User: How does this antibody Fv sit on its target, a putative transcriptional regulator from Lactococcus?

Target: MEQESKFYLRLKSLSSDLGKSINQVEKELGYSRNALHNYNENHMPSALRLIELSDYFEVSPNYLIGKSDVLNSNKLCLNDMFDNLSLNEKMELFSICTRWVISKGEA

Starting design: VH: QVQLVQSGAEVKKPGASVKVSCKASGYDFFYRHIHWVRQAPGQGLEWMGRISAYFGLTKYAPRLQDRVTMTRDTSTSTVYMELSSLRSEDTAVYYCARLTEMEQYLDDVWGQGTTVTVSS VL: DVVMTQSPLSLPVTLGQPASISCKSSQSLVNYNGDNVLNWFQQRPGQSPRRLIYKASTLDSGVPDRFSGSGSGTDFTLKISRVEAEDVGVYYCMQRWFSPVTFGQGTRLEIK

A model of the two together, with the target as the first chain:
Amino acid sequence: MEQESKFYLRLKSLSSDLGKSINQVEKELGYSRNALHNYNENHMPSALRLIELSDYFEVSPNYLIGKSDVLNSNKLCLNDMFDNLSLNEKMELFSICTRWVISKGEA
Amino acid sequence: QVQLVQSGAEVKKPGASVKVSCKASGYDFFYRHIHWVRQAPGQGLEWMGRISAYFGLTKYAPRLQDRVTMTRDTSTSTVYMELSSLRSEDTAVYYCARLTEMEQYLDDVWGQGTTVTVSS
Amino acid sequence: DVVMTQSPLSLPVTLGQPASISCKSSQSLVNYNGDNVLNWFQQRPGQSPRRLIYKASTLDSGVPDRFSGSGSGTDFTLKISRVEAEDVGVYYCMQRWFSPVTFGQGTRLEIK
């Protein structure tokens, strides 16, 4: 079938990370039932709604609408760490990961 | 490194106001909630409210909502908590903190605390 | 408001012995994923609070593995397997599943 929008996929992922259903997020934000489910059909949110969701999930609006892949995390945000590396650092990381994978296969 | 650095200790008279600042360093200030928690001498922790650092959206503890105002200055990565109509029972250490429900991605970060003394 | 009730409020412990702190919430803290969303904080004398445990049982980074958390629903326990001198302080449970954020009263751990 059609691919779900990146916006809706990110809503689902963030809701799951918080341990909340989409319906619970709707209720807590004061939205009508299924208001957020409608974004499964490639509808974009209004500016106001985008701000409310960005505030609720504590993520950038650009992440929510797919203009950025950065979640604004300092623990396990590997994409942020990788994007900020120089080319040499990226190559070294690749070497480290490869050696680690090989060592696990030797067990 | 993410740090929250608070303004210095304050001594106030009853009826006055106090404004405590909390300056964030690090890259993740804009889309975070900064919470304020206070602790009276020998007592436990009391949540006062929070502010969205970028959007300026606030939520206050119902007990304090008539006296507390939280603001921010995005250009200096600073949030402020102002408590008005001070009483002696407002004597406490006031903490700002980044508290998150996204613990798998983010550490909590606490400021060093600001002692506010209200004396008659 | 969700009331968080800790016991004991004062906990004198001999060095090297175990310690156990109970926290009860007035409402269930189980989320949609089945996780128990309860946090434990430590406040050493003269310091800011520090998160030790989230989701009832997951140790925060940098926290020694002598700390452990357990429990579900409304009943939670923080344990220290062998108390060390640096563990002196006040321990708080906290919930933010419901608004407003609420803390337990605190348990003062002291070396006797």

Expert: Every structure and outcome here is a computer prediction, with no lab measurement behind it. Numbering is sequential along each chain.

Heavy H33, R50, S52, F55 and L57 surround target D55, which lies on a helix. Heavy Y31 and R32 meet the loops around target E58 and N72, while CDR-H3 lies against target D17 and L18. The light chain covers the target loop from G19 to S21.

User: Is heavy S52R an improvement or a regression in binding?

Expert: A predicted regression. This CDR-H2 serine hydrogen-bonds to target D55, and with arginine the binder cannot be placed reliably. Arginine's charge suits an aspartate, but it is probably too bulky here.

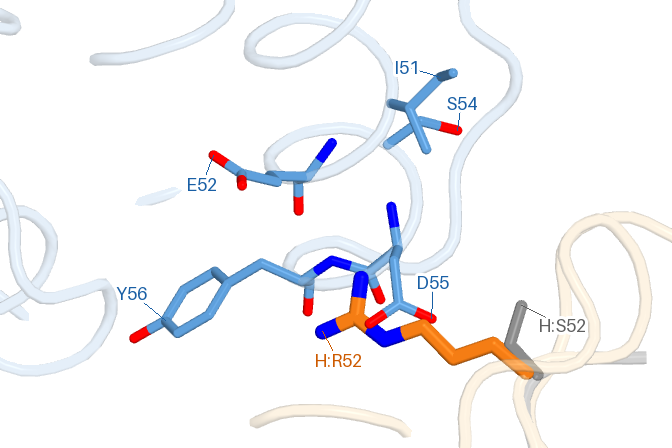
Heavy S52R overlaid on the earlier pose near target S54 and D55, with the old side chain gray, the new one orange and target residues blue. Dashes in these pictures mark polar contacts in a single prediction; the text follows the consensus of the predictions, so the two can differ.

User: Does the antibody bind better with heavy Y105F?

Expert: No, predicted binding is about the same. This CDR-H3 tyrosine hydrogen-bonds to target D17 and rests against target L71. Phenylalanine lacks the hydroxyl and only grazes D17, suggesting that the bond adds little.

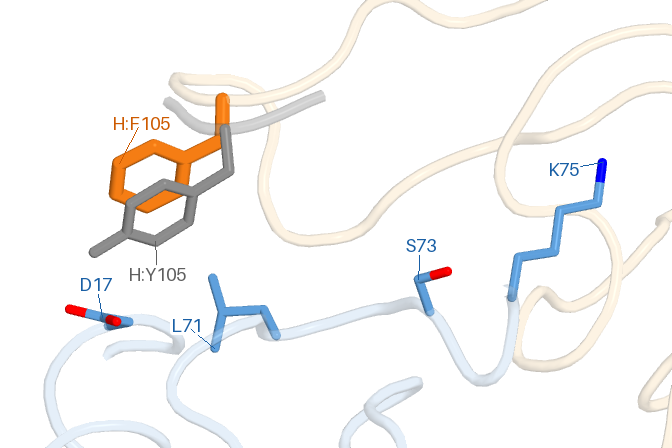
Heavy Y105F beside target D17 and L71.

User: Does heavy Y105V hurt binding?

Expert: No, computed binding is essentially unchanged. Valine keeps no lasting target contact, so even the ring seems dispensable in this design.

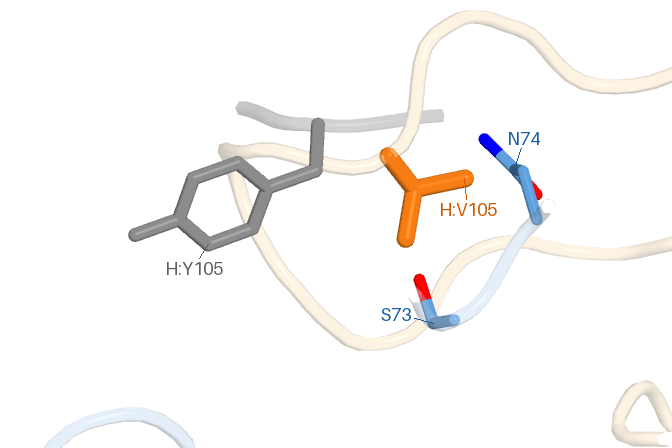
Heavy Y105V near target S73 and N74, with the old binder overlaid on the new pose.

User: I need a binder at least as good as the current lead. Does heavy F55I/L57E/Y105N clear that bar?

Expert: No, it is predicted to fall short. Heavy F55 lies against target I51, S54, D55 and P61, and heavy L57 also touches D55. The variant's pose is uncertain. Losing the F55 ring or putting a negative charge beside D55 could be costly, but the three substitutions cannot be separated.

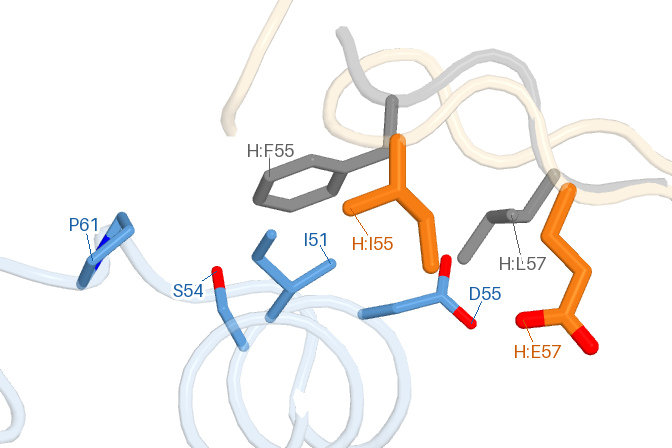
Heavy F55I/L57E overlaid on the earlier pose by target I51, S54, D55 and P61.

User: Is heavy H33F/Y105L with light N31I an improvement or a regression?

Expert: A regression in modelled binding, with no dependable pose. Heavy H33 in CDR-H1 hydrogen-bonds to the side chain and backbone of target D55, which a phenylalanine ring cannot do. That may matter, though the heavy Y105 contacts and light N31, against target G19, are altered too.

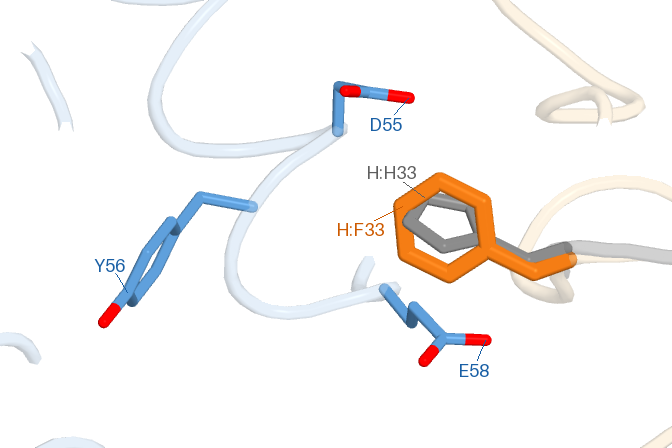
Heavy H33F overlaid on the earlier pose by target D55, Y56 and E58.

User: Does it bind better with light W97F?

Expert: Yes, predicted binding is better, and this becomes the current lead. The CDR-L3 tryptophan leans on target K20 and Q24. Phenylalanine sits against target G19 and K20, and its backbone hydrogen-bonds to K20. The smaller ring may let the two loops fit more closely.

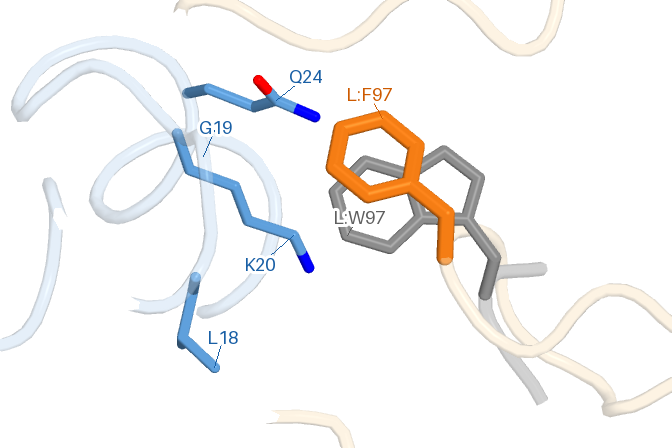
Light W97F beside target G19, K20 and Q24.

User: Does heavy L57N hurt?

Expert: Yes, it is expected to weaken binding. This CDR-H2 leucine rests against target D55, while the asparagine variant has no reliable placement. A polar amide may cover this part of the helix less well than a hydrophobic side chain.

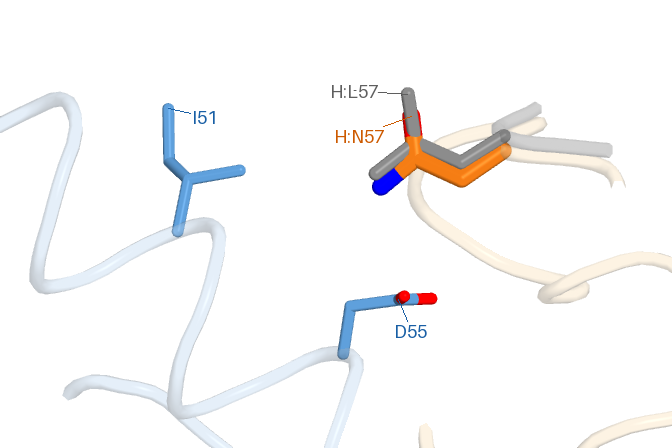
Heavy L57N overlaid on the earlier pose by target I51 and D55.

User: Is heavy D28L at least as good as the current lead?

Expert: Yes, it matches it in the prediction, but is not carried forward. The CDR-H1 aspartate touches target N72 and S73. Leucine loses those contacts, while light Y32 gains one with target G19. The acid appears unnecessary.

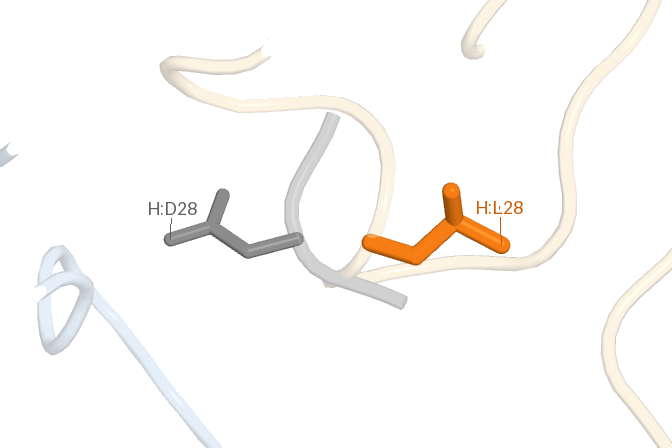
Heavy D28L, with the old binder overlaid on the new pose and no target residue close enough to draw.

User: Is heavy R32S/H33S/Y105F a step forward or back?

Expert: A large step back in predicted binding, with an uncertain pose. Heavy R32 hydrogen-bonds to the target E58 backbone and heavy H33 grips target D55, contacts that serines may be too short to make. Since Y105F alone is neutral in the starting design, suspicion falls on the CDR-H1 pair.

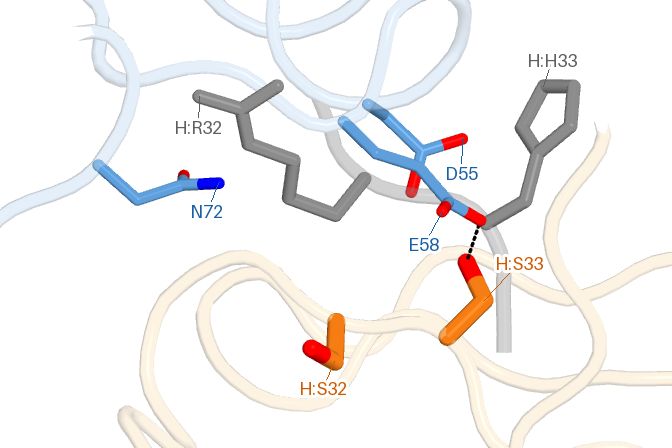
Heavy R32S/H33S near target D55, E58 and N72.

User: Does heavy S52T improve binding?

Expert: No, computed binding is worse. Threonine keeps a hydroxyl, but the pose is too uncertain to show whether it still reaches target D55. As with arginine, extra bulk may be the problem, even a single methyl group.

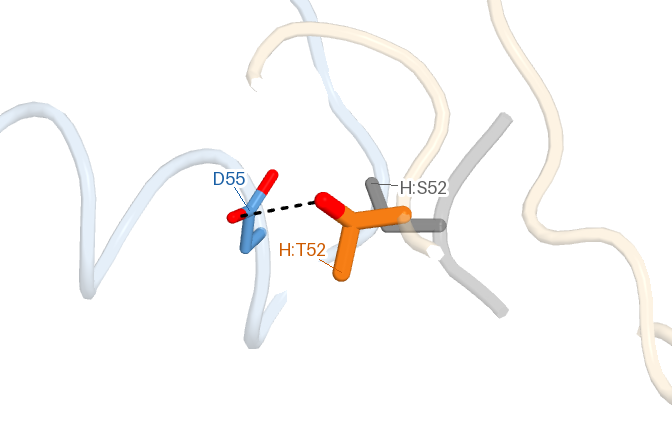
Heavy S52T beside target D55.

User: Does heavy Q104A hurt binding?

Expert: No, it is predicted to help, and it joins the current lead. The CDR-H3 glutamine only brushes target D17, and alanine only brushes target L71. Elsewhere, target E58 gains a salt bridge from heavy R32 and a hydrogen bond from heavy T100. The heavy Y31 backbone bonds to target N72, while heavy Y105 leaves D17. The shorter side chain perhaps lets the interface resettle.

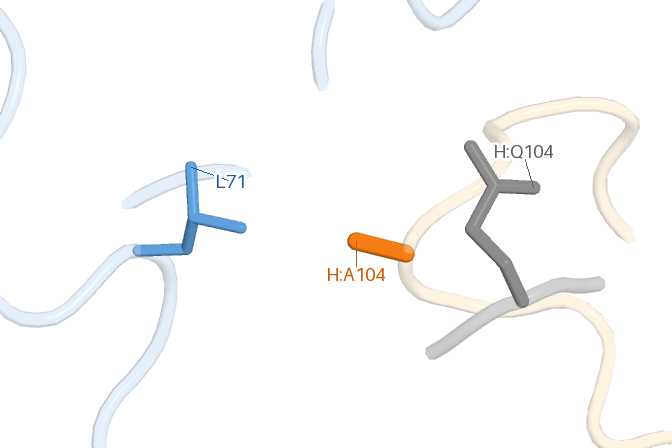
Heavy Q104A near target L71, with the old binder overlaid on the new pose.

User: Does heavy R32A with light N31L/F97A at least equal the current lead?

Expert: No, its predicted binding falls far short, and no pose is trustworthy. The substitutions remove the charge paired with target E58 and the ring against target G19 and K20, and replace the amide beside G19. Any of these could contribute.

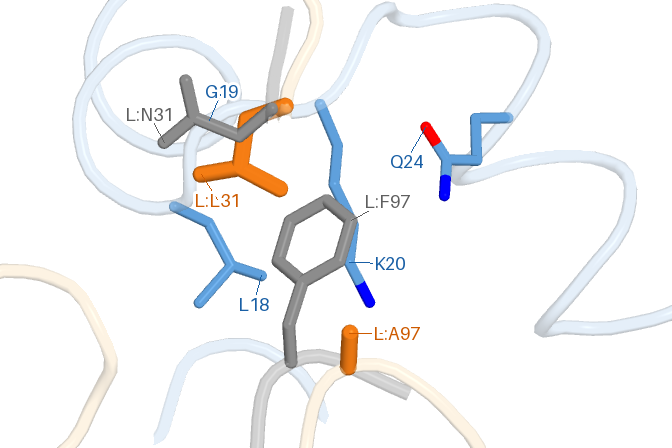
Light N31L/F97A overlaid on the earlier pose by target G19 and K20.

User: Is heavy T100G an improvement or a regression?

Expert: A large predicted regression. Glycine loses the hydrogen bond to target E58. Heavy M102 also leaves target F57, heavy E103 loses its backbone bond with target D17, and light F97 leaves target G19. Glycine's flexibility may loosen CDR-H3 as a whole.

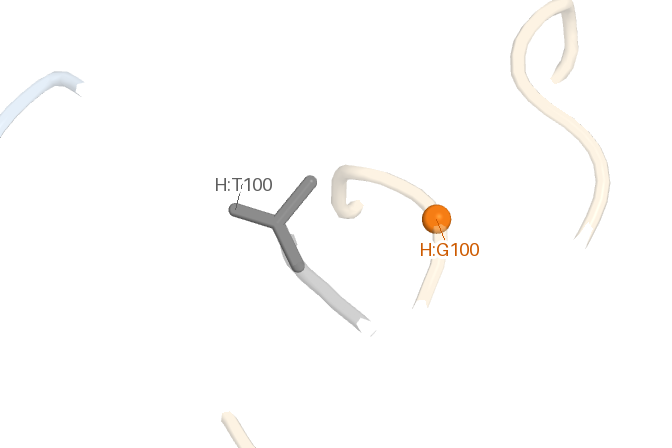
Heavy T100G, with the old binder overlaid on the new pose and no target residue close enough to draw.

User: Does it bind better with heavy T100S?

Expert: No, modelled binding is about the same, so threonine stays. Serine keeps the bond to target E58, and heavy R32 gains contact with target N72. Heavy M102 loses target L14 and F57, and the heavy E103 bond goes again, so those losses alone seem unlikely to explain the glycine result.

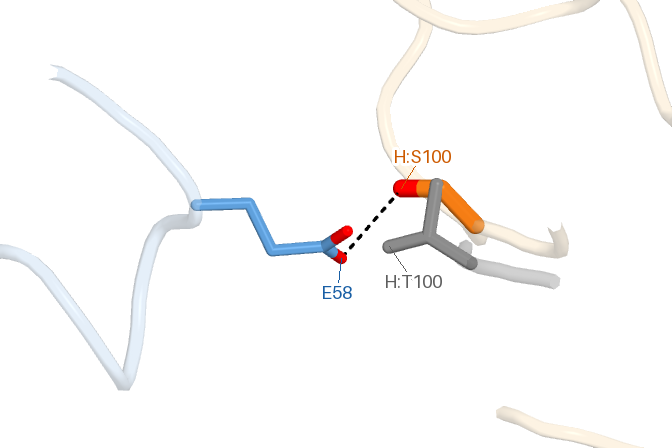
Heavy T100S beside target E58.

User: Does heavy Y27A/L57F/L106P hurt binding?

Expert: No, it helps in the prediction and becomes the current lead. Heavy F57 keeps leucine's contact with target D55 and also reaches target I51, plausibly improving hydrophobic packing. Before and after, heavy position 27 only grazes target N74 and heavy position 106 has no lasting contact. Meanwhile, heavy R50 loses its salt bridge to D55, heavy T100 its bond to target E58, and heavy M102 its contact with target L14. The contacts do not fully explain the gain, and no single substitution can take the credit.

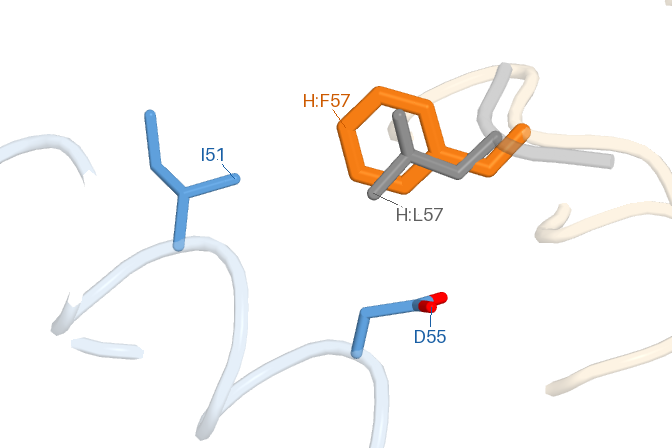
Heavy L57F beside target I51 and D55.

User: Does heavy F29R meet the bar set by the current lead?

Expert: Yes, predicted binding matches it, and the lead stays unchanged. The CDR-H1 phenylalanine skims target N72, whereas arginine forms a salt bridge with target D80. The cost of shedding water from both charges may offset that pairing.

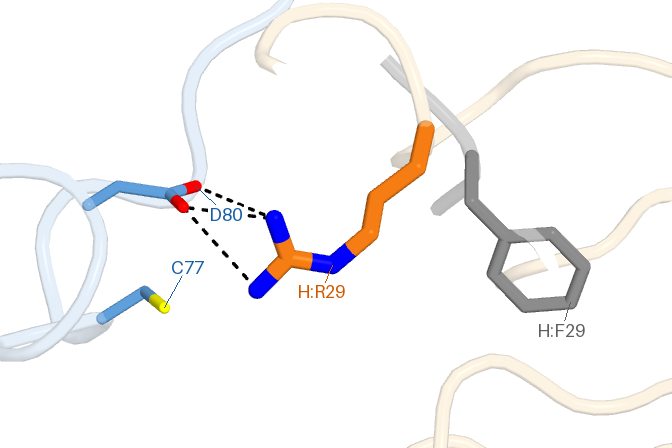
Heavy F29R near target C77 and D80.

User: Which design is best overall?

Expert: The one carrying light W97F and heavy Y27A/L57F/Q104A/L106P. It is predicted to bind far better than the start, with moderate confidence in its modelled interface.

Final design: VH: QVQLVQSGAEVKKPGASVKVSCKASGADFFYRHIHWVRQAPGQGLEWMGRISAYFGFTKYAPRLQDRVTMTRDTSTSTVYMELSSLRSEDTAVYYCARLTEMEAYPDDVWGQGTTVTVSS VL: DVVMTQSPLSLPVTLGQPASISCKSSQSLVNYNGDNVLNWFQQRPGQSPRRLIYKASTLDSGVPDRFSGSGSGTDFTLKISRVEAEDVGVYYCMQRFFSPVTFGQGTRLEIK

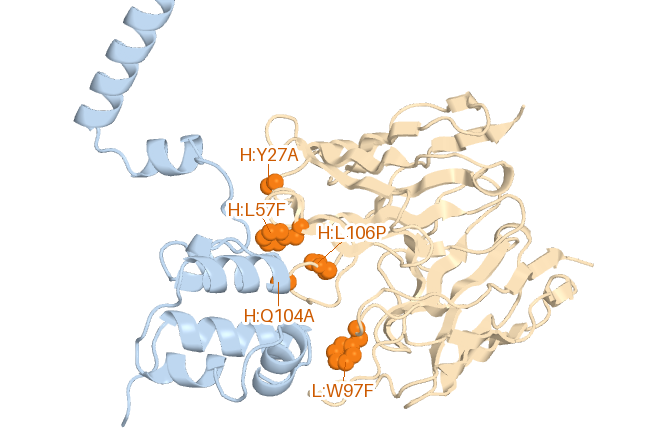
The final complex, with the target pale blue, the binder pale orange and side chains that differ from the start as orange spheres.

User: What does this target want from a binder?

Expert: Around target D55, the predictions favor hydrogen bonds from heavy H33 and a small heavy S52, with aromatic heavy F55 and F57 reaching target I51. Near target E58, they favor a positive heavy R32 and threonine or serine at heavy 100. They prefer alanine to glutamine at heavy 104, and phenylalanine to tryptophan at light 97, against target G19 and K20. Support for heavy R32, H33, F55 and F57 comes from contacts and combined substitutions, so it is less direct.

Heavy 28, 29 and 105 tolerate the single substitutions tried. The predictions argue against extra bulk at heavy 52, polar side chains at heavy 57, glycine at heavy 100, and trimming several contact residues at once.